# Reshaping a minibinder against a Sphingomonas STAS/SEC14 protein

The target is a STAS/SEC14 domain-containing protein from an unclassified Sphingomonas.

Target sequence: MYKVVVDRSHAMVNVVAEGFVTEAEIGEAAGALHGAIRSLGERAGSHVTLYDFARLDIASPKVLARFATYFTDPIYSAIWARRVALVTGSPLVHLQMARVRSDRVNLRVFDDRRAAIAWLLGRATVH

Starting binder: MSEEEIKQENEGYAEGVLELIEDILESGLYELLEPVLKHVEKRASETQSKLLYKLADKIKELISQ

Computed backbone of the complex, before any changes:
């Protein structure tokens, strides 16, 4: 299952995924995420996104591949953020997420939620 | 959740586990094989999956090498 929650005070979108995510759920999640981002109005695109995977199981290859396209395929540019954090305490899920790379999105994987939020809300990284 | 839906989810899960094992072996992170085995055994027990019990046996064999 997944859930999208907007933290308007920080211009932060929180995506919580739990258990085994299906292909149908990953297909639907992009639209829900887009709607949440649009609710930020002028801050859309300059916002940050937290993917909270603390309760996420090992993903199937198809779901993992589709999730990776969120950050590389221009069709998904409407859901890109200034910074993206993926959080998991599982070393197995962490290894799966480490394969998610992007030249276009500033994306990092964390094992600690507080560290992730501190990075998301800190100074912009000069490239 | 239907018995067919659980079976389909376990097939996808097993594919994810196999891909993860390949990554572990290629990167030399062999200490992660025991965590994988425990994860698979837990799900096999919870879902009573012959597929996942067989996968767990394969992982045990791999660890014993």
């Amino acid at each position: 299952m997944y859930k999208v929650v907007v933290d308007r005070s920080h211009a932060m979108v929180n995506v919580v995924a739990e258990g085994f995510v299906t292909e149908a759920e990953i297909g639907e999640a992009a639209g829900a995420l887009h709607g949440a981002i649009r609710s930020l109005g002028e801050r859309a695109g300059s916002h940050v996104t937290l993917y909270d995977f603390a309760r996420l199981d090992i993903a199937s290859p198809k779901v993992l591949a589709r999730f990776a396209t969120y950050f590389t395929d221009p069709i998904y540019s409407a859901i890109w953020a200034r910074r993206v954090a993926l959080v998991t305490g599982s070393p197995l899920v962490h290894l799966q997420m480490a394969r998610v790379r992007s030249d276009r999105v500033n994306l990092r994987v964390f094992d600690d939620r507080r560290a992730a939020i501190a990075w998301l809300l800190g100074r912009a990284t000069v490239h | 959740m239907s018995e067919e839906e659980i079976k389909q989810e376990n097939e996808g899960y097993a594919e994810g586990v196999l891909e993860l094992i390949e990554d572990i072996l290629e990167s030399g992170l062999y200490e992660l094989l025991e965590p994988v085995l425990k994860h698979v055994e837990k799900r096999a027990s919870e879902t009573q999956s012959k597929l996942l019990y067989k996968l767990a046996d394969k992982i045990k064999e791999l660890i014993s090498q």

All structures and binding changes here are computed predictions, unconfirmed by measurement.

## The first helix

The first round tries p.Tyr13Phe, where the binder's tyrosine rests against target Phe20. This substitution yields a looser predicted binder, so the starting design remains the baseline. Phenylalanine keeps that contact and adds target Ile58, which leaves the loss unexplained.

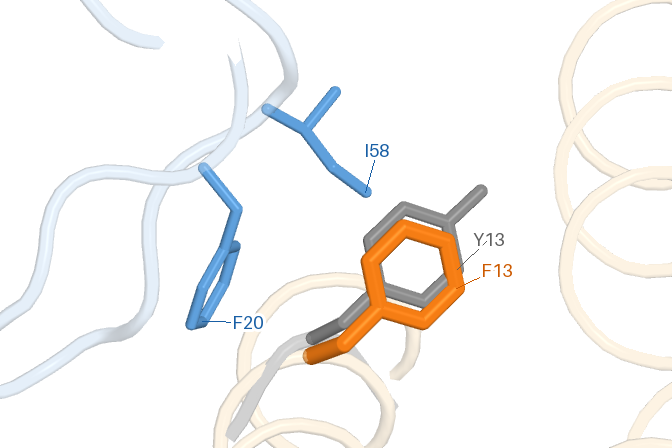
The p.Tyr13Phe site beside target Phe20 and Ile58, with the old side chain gray, the new orange and target residues blue. Here and below, any dashes link polar atoms that lie close in one sampled model; the discussion ignores those that don't recur across predictions.

Next, p.Glu19Ile replaces a glutamate that touches target Pro61 and forms a salt bridge with target Arg99. Adding it should make binding far weaker. Isoleucine keeps only the proline contact, suggesting that a branched hydrocarbon is a poor partner for the charged arginine.

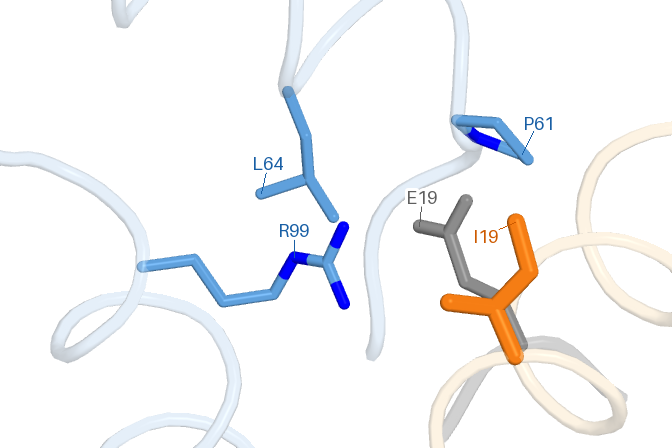
Substitution p.Glu19Ile near target Pro61, Leu64 and Arg99.

## Across both helices

Round three combines p.Glu15Asp, p.Glu19Asp, p.Leu32Phe and p.Arg43Glu, at positions contacting target Pro61, Arg99, Pro91 and Asp57, respectively. The thing to know is that this set greatly weakens the predicted interaction. No reliable binding arrangement emerges. The shorter acids may lose reach, and Glu43 may repel the aspartate that arginine paired with.

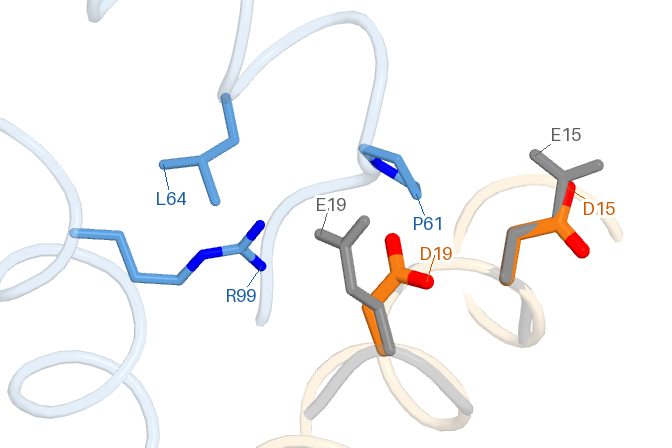
Substitutions p.Glu19Asp and p.Glu15Asp, overlaid on the earlier pose, near target Pro61, Leu64 and Arg99.

Binder Val36 sits against target Leu92. Following p.Val36Tyr, the target is expected to be bound far worse than by the baseline. The binder cannot be placed with confidence, plausibly because the ring overfills a space suited to valine.

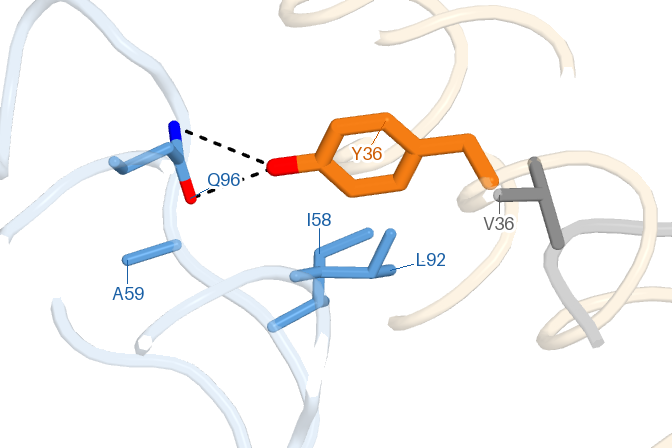
Substitution p.Val36Tyr with target Ile58, Ala59, Leu92 and Gln96.

Round five brings p.Gly12Asn, p.Asp23Glu, p.Leu32Lys and p.Val36Ile. The glycine grazes target Phe20, Ser60 and Pro61, the aspartate pairs with target Arg99, and the others meet target Pro91 and Leu92. These substitutions yield a much looser modelled binder of uncertain placement. Crowding or a charge beside nonpolar surface could be responsible.

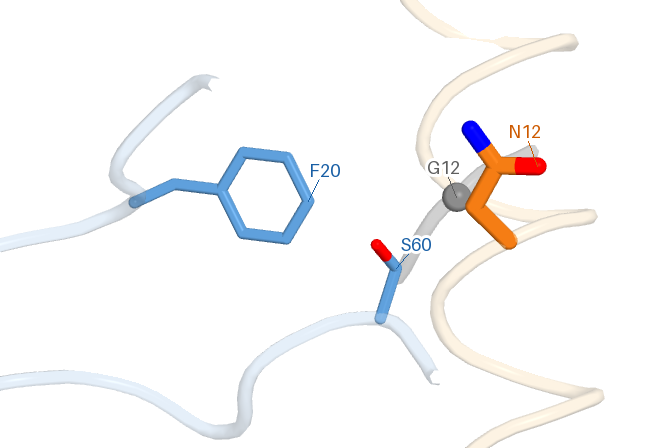
Substitution p.Gly12Asn beside target Phe20 and Ser60.

## Along the first helix and its neighbours

Round six joins p.Glu9Asn and p.Tyr13Phe, both against target Phe20, with p.Glu19Gln, at the contact with target Pro61 and Arg99. Adding them should make binding tighter, and all three enter the baseline. Asn9 keeps its partner, while Phe13 gains target Ile58 as binder Val17 loosens from it. Gln19 loses the salt bridge but still touches both partners, so length and polarity may matter more than charge. No single substitution can take credit, especially as p.Tyr13Phe alone fares worse.

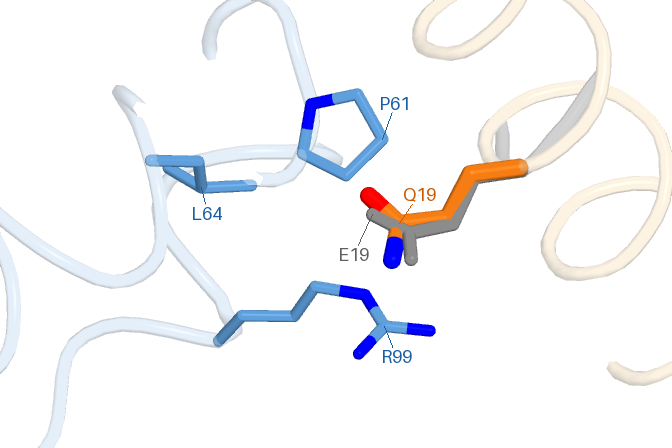
Substitution p.Glu19Gln near target Pro61, Leu64 and Arg99.

Next, p.Glu11Lys reverses the charge of a residue with no lasting target contact. The point here is that it leaves the predicted interaction about the same, and the baseline stands. Lysine also finds no partner, probably facing solvent.

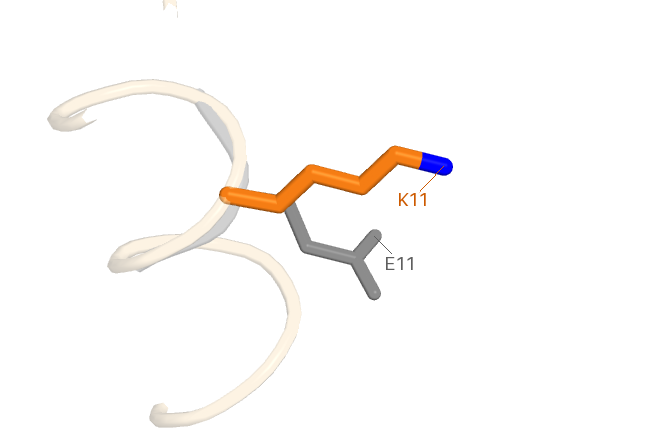
Substitution p.Glu11Lys, with no target residue close enough to draw.

Round eight tries p.Gln19Tyr, p.Asp23Tyr, p.Ile24Trp and p.Pro35Ile. The first two positions flank target Arg99, the third brushes target Leu95, and the fourth meets target Leu92. Following these changes, the target is predicted to be bound far worse. No dependable complex forms in the model, perhaps because three new aromatic side chains crowd one stretch.

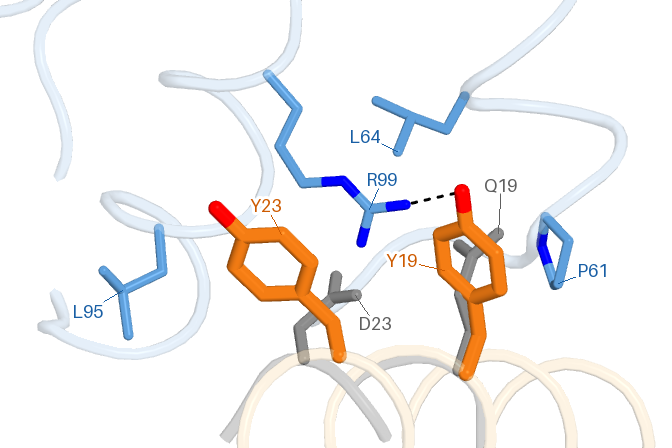
Substitutions p.Gln19Tyr and p.Asp23Tyr with target Pro61, Leu64, Leu95 and Arg99.

Round nine makes p.Phe13Ile, p.Glu15Met, p.Val17Asp and p.Val36Phe, replacing residues that together cover target Phe20, Ile58, Pro61 and Leu92. The combination yields a far looser predicted binder with no settled position. A buried charge at 17, bulk at 36 and the lost ring at 13 are all possible causes.

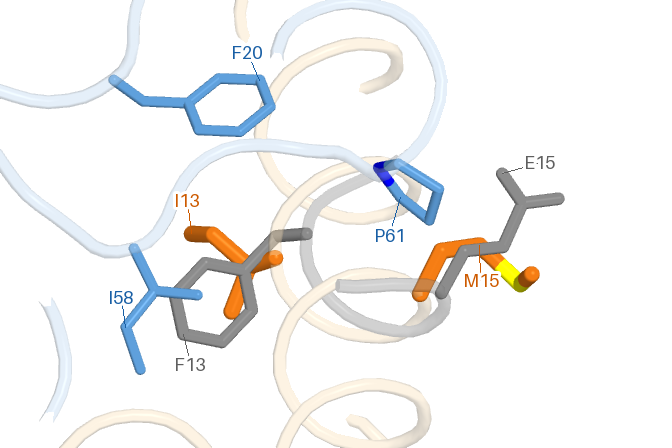
Substitutions p.Phe13Ile and p.Glu15Met with target Phe20, Ile58 and Pro61.

## The hydrophobic centre around target Leu92

Binder Ile24 only skims target Leu95. Adding p.Ile24Phe should make binding much weaker. The ring reaches target Leu92 and Leu95, but binder Leu20 gives up both for target Gln96, and binder Gln19 leaves target Arg99. The new contacts seem to displace more useful ones.

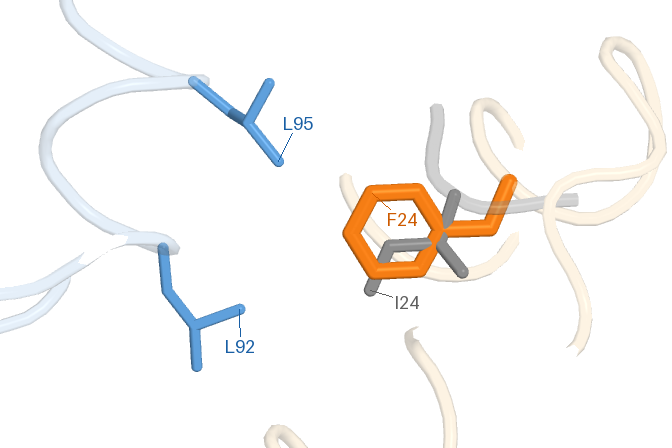
Substitution p.Ile24Phe beside target Leu92 and Leu95.

Round eleven tries p.Pro35Gln, where proline lies against target Leu92. What matters is that it strengthens the predicted interaction, so it joins the baseline. Glutamine keeps the contact, and binder Val17 returns to target Ile58. Proline lacks the backbone NH used in helical hydrogen bonds, so replacing it may help the second helix settle.

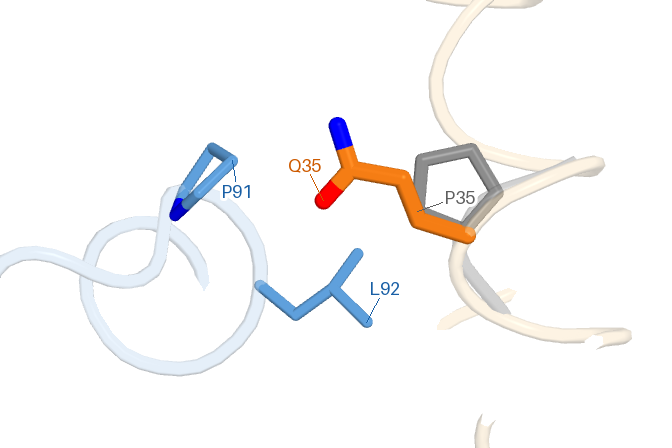
Substitution p.Pro35Gln beside target Pro91 and Leu92.

Then come p.Glu15Phe, p.Gly16Gln and p.Val36Trp. The glutamate touches target Pro61, the valine target Leu92, and the glycine lies lightly against target residues 58 to 61 and Gln96. With these substitutions, the target is expected to be bound far worse. The docking becomes uncertain, possibly because small residues at 16 and 36 allow a close approach.

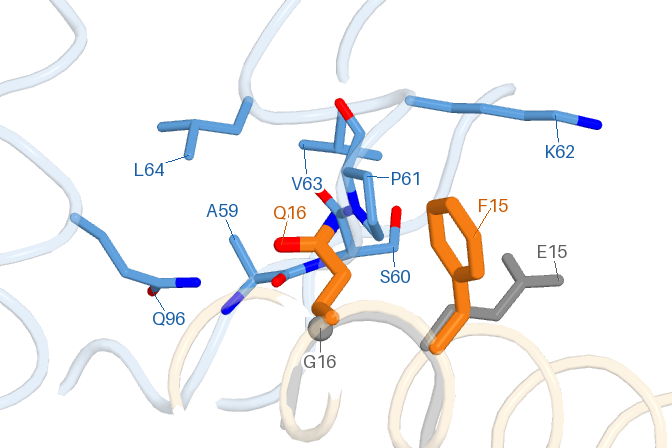
Substitutions p.Gly16Gln and p.Glu15Phe, overlaid on the earlier pose, near target Ala59 through Leu64 and Gln96.

Round thirteen combines p.Gly12Ser, p.Leu20Met, p.Leu32Trp and p.Val36Met. Glycine lies near target Ser60, and the other three share target Leu92, with binder Leu20 also spanning target Ile58 and Leu95. Together they yield a much looser computed binder without a trustworthy pose. Reshaping so much of the centre probably spoils its fit.

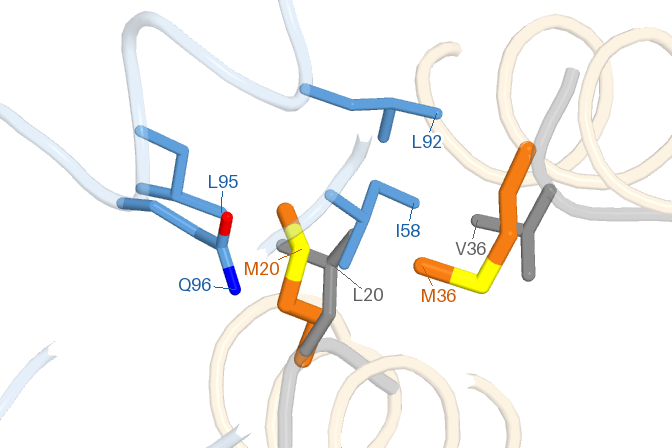
Substitutions p.Leu20Met and p.Val36Met with target Ile58, Leu92, Leu95 and Gln96.

## The charged ends at target Asp57 and Arg99

Round fourteen makes p.Glu4Ala, p.Ser27Gln, p.His39Arg and p.Arg43Asn. The first two positions lack steady contacts, histidine touches target Ile58 and Leu92, and arginine now rests on target Phe20. Adding the four should make binding tighter, and all are carried forward. Binder Arg39 forms a salt bridge with target Asp57, which also takes a hydrogen bond from binder Asn43 and touches binder Phe13. Gln27 merely grazes target Leu95. The polar network is the likeliest explanation, although no substitution is tested alone.

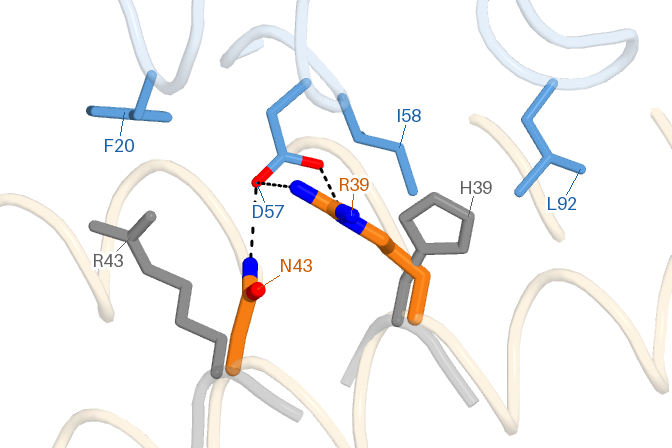
Substitutions p.His39Arg and p.Arg43Asn with target Phe20, Asp57, Ile58 and Leu92.

Binder Asp23 makes a salt bridge with target Arg99. The thing to know about p.Asp23Tyr is that it leaves predicted binding essentially alone, so it is not kept. Tyrosine lies against the arginine and hydrogen-bonds to it, perhaps offsetting the lost bridge and binder Gln19's lost contact there.

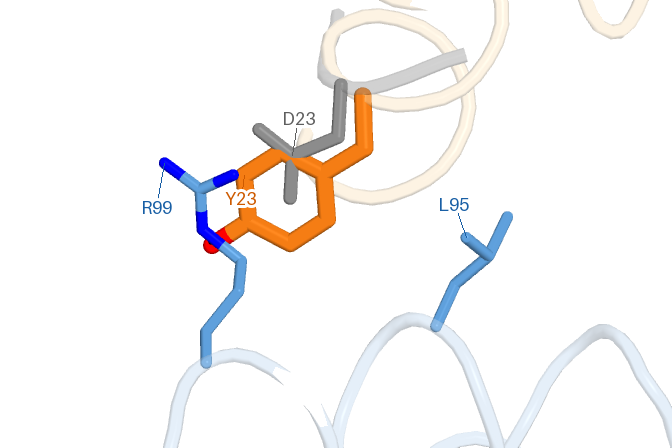
Substitution p.Asp23Tyr beside target Leu95 and Arg99.

Round sixteen tries p.Met1Pro, p.Phe13Tyr, p.Glu22Asp and p.Glu26Ala. Only the phenylalanine has steady partners, target Phe20, Asp57 and Ile58. Afterwards, the target is predicted to be bound about as well as by the baseline, which stays. Tyr13 gains a hydrogen bond to target Asp57, and binder Arg39 one to target Ser90. Such bonds may only repay the cost of shedding water.

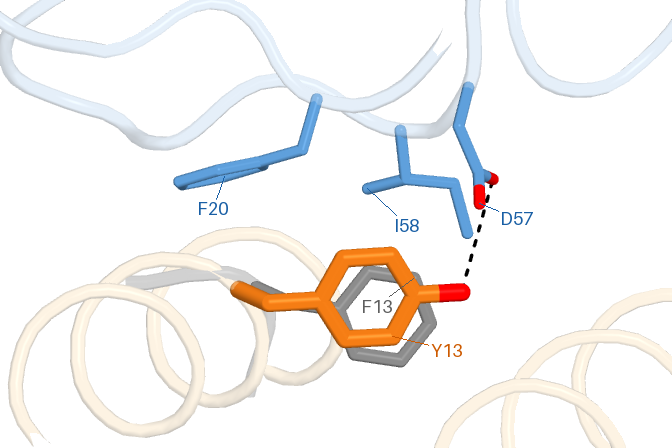
Substitution p.Phe13Tyr with target Phe20, Asp57 and Ile58.

## The flanks at target Pro61, Pro91 and Leu95

Next are p.Glu15Leu, against target Pro61, and p.Ile24Met and p.Leu29Gln, in light and firm contact, respectively, with target Leu95. They yield a predicted binder equivalent to the baseline and are set aside. Leu15 keeps the proline contact, while Met24 closes on target Leu95 as Gln29 withdraws, plausibly an even trade.

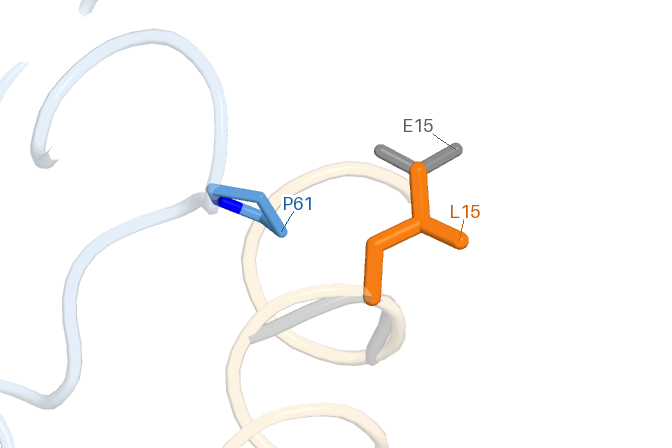
Substitution p.Glu15Leu beside target Pro61.

Round eighteen combines p.Gly12Arg and p.Glu15Ala, both by target Pro61, with p.Asp23Asn, at the bridge to target Arg99. Adding them should make binding far weaker. The binder's position is unresolved. Since position 23 can do without its charge, crowding by Arg12 is a reasonable but unproven suspect.

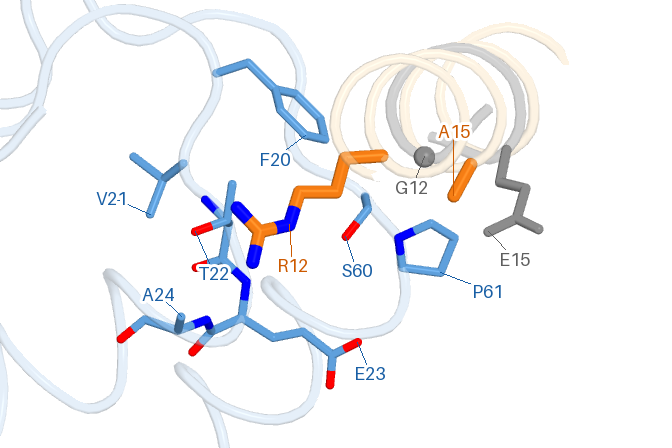
Substitutions p.Gly12Arg and p.Glu15Ala, overlaid on the earlier pose, near target Phe20 through Ala24, Ser60 and Pro61.

Binder Leu32 leans on target Pro91. The point about p.Leu32Met is that it leaves the modelled interaction much as it is, so leucine stays. Methionine also reaches target Leu92 and Leu95, but the cost of ordering a flexible side chain may cancel that gain.

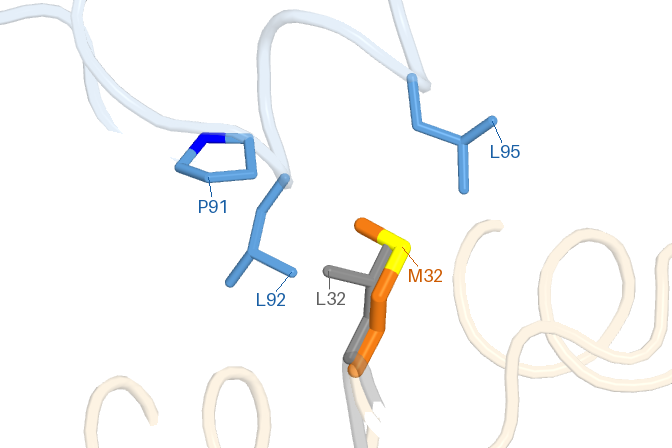
Substitution p.Leu32Met with target Pro91, Leu92 and Leu95.

## The whole interface

The best design comes from round fourteen and carries p.Glu4Ala, p.Glu9Asn, p.Tyr13Phe, p.Glu19Gln, p.Ser27Gln, p.Pro35Gln, p.His39Arg and p.Arg43Asn. Its interface is confidently modelled, and its predicted binding is far better than the starting design's.

Final binder: MSEAEIKQNNEGFAEGVLQLIEDILEQGLYELLEQVLKRVEKNASETQSKLLYKLADKIKELISQ

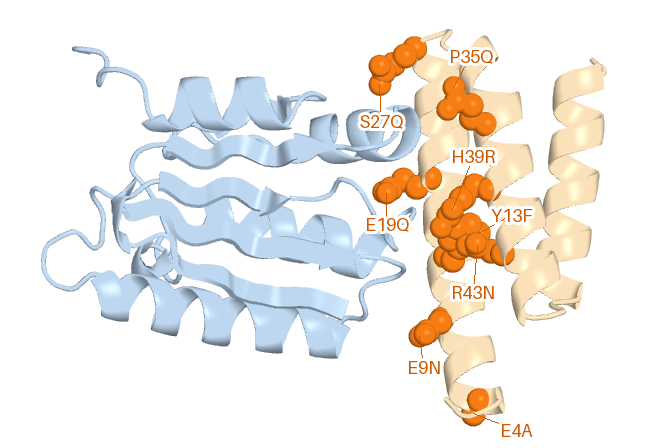
The final complex, with the target pale blue, the binder pale orange and side chains that differ from the start as orange spheres.

The predictions favor a closely fitted hydrophobic centre, with binder Phe13 on target Phe20 and Ile58, and binder Val17, Leu20 and Val36 covering target Ile58, Leu92 and Leu95. They favor polar partners at either end: binder Arg39 and Asn43 for target Asp57, and binder Gln19 with aspartate or tyrosine at 23 for target Arg99. Glutamine is preferred to proline at binder position 35, while the flanks accept leucine at 15 and methionine at 32.

They argue against isoleucine at 19 and aromatic rings at 24 or 36. Binder Gly12 and Gly16 also seem best left small, although that evidence comes only from combined substitutions.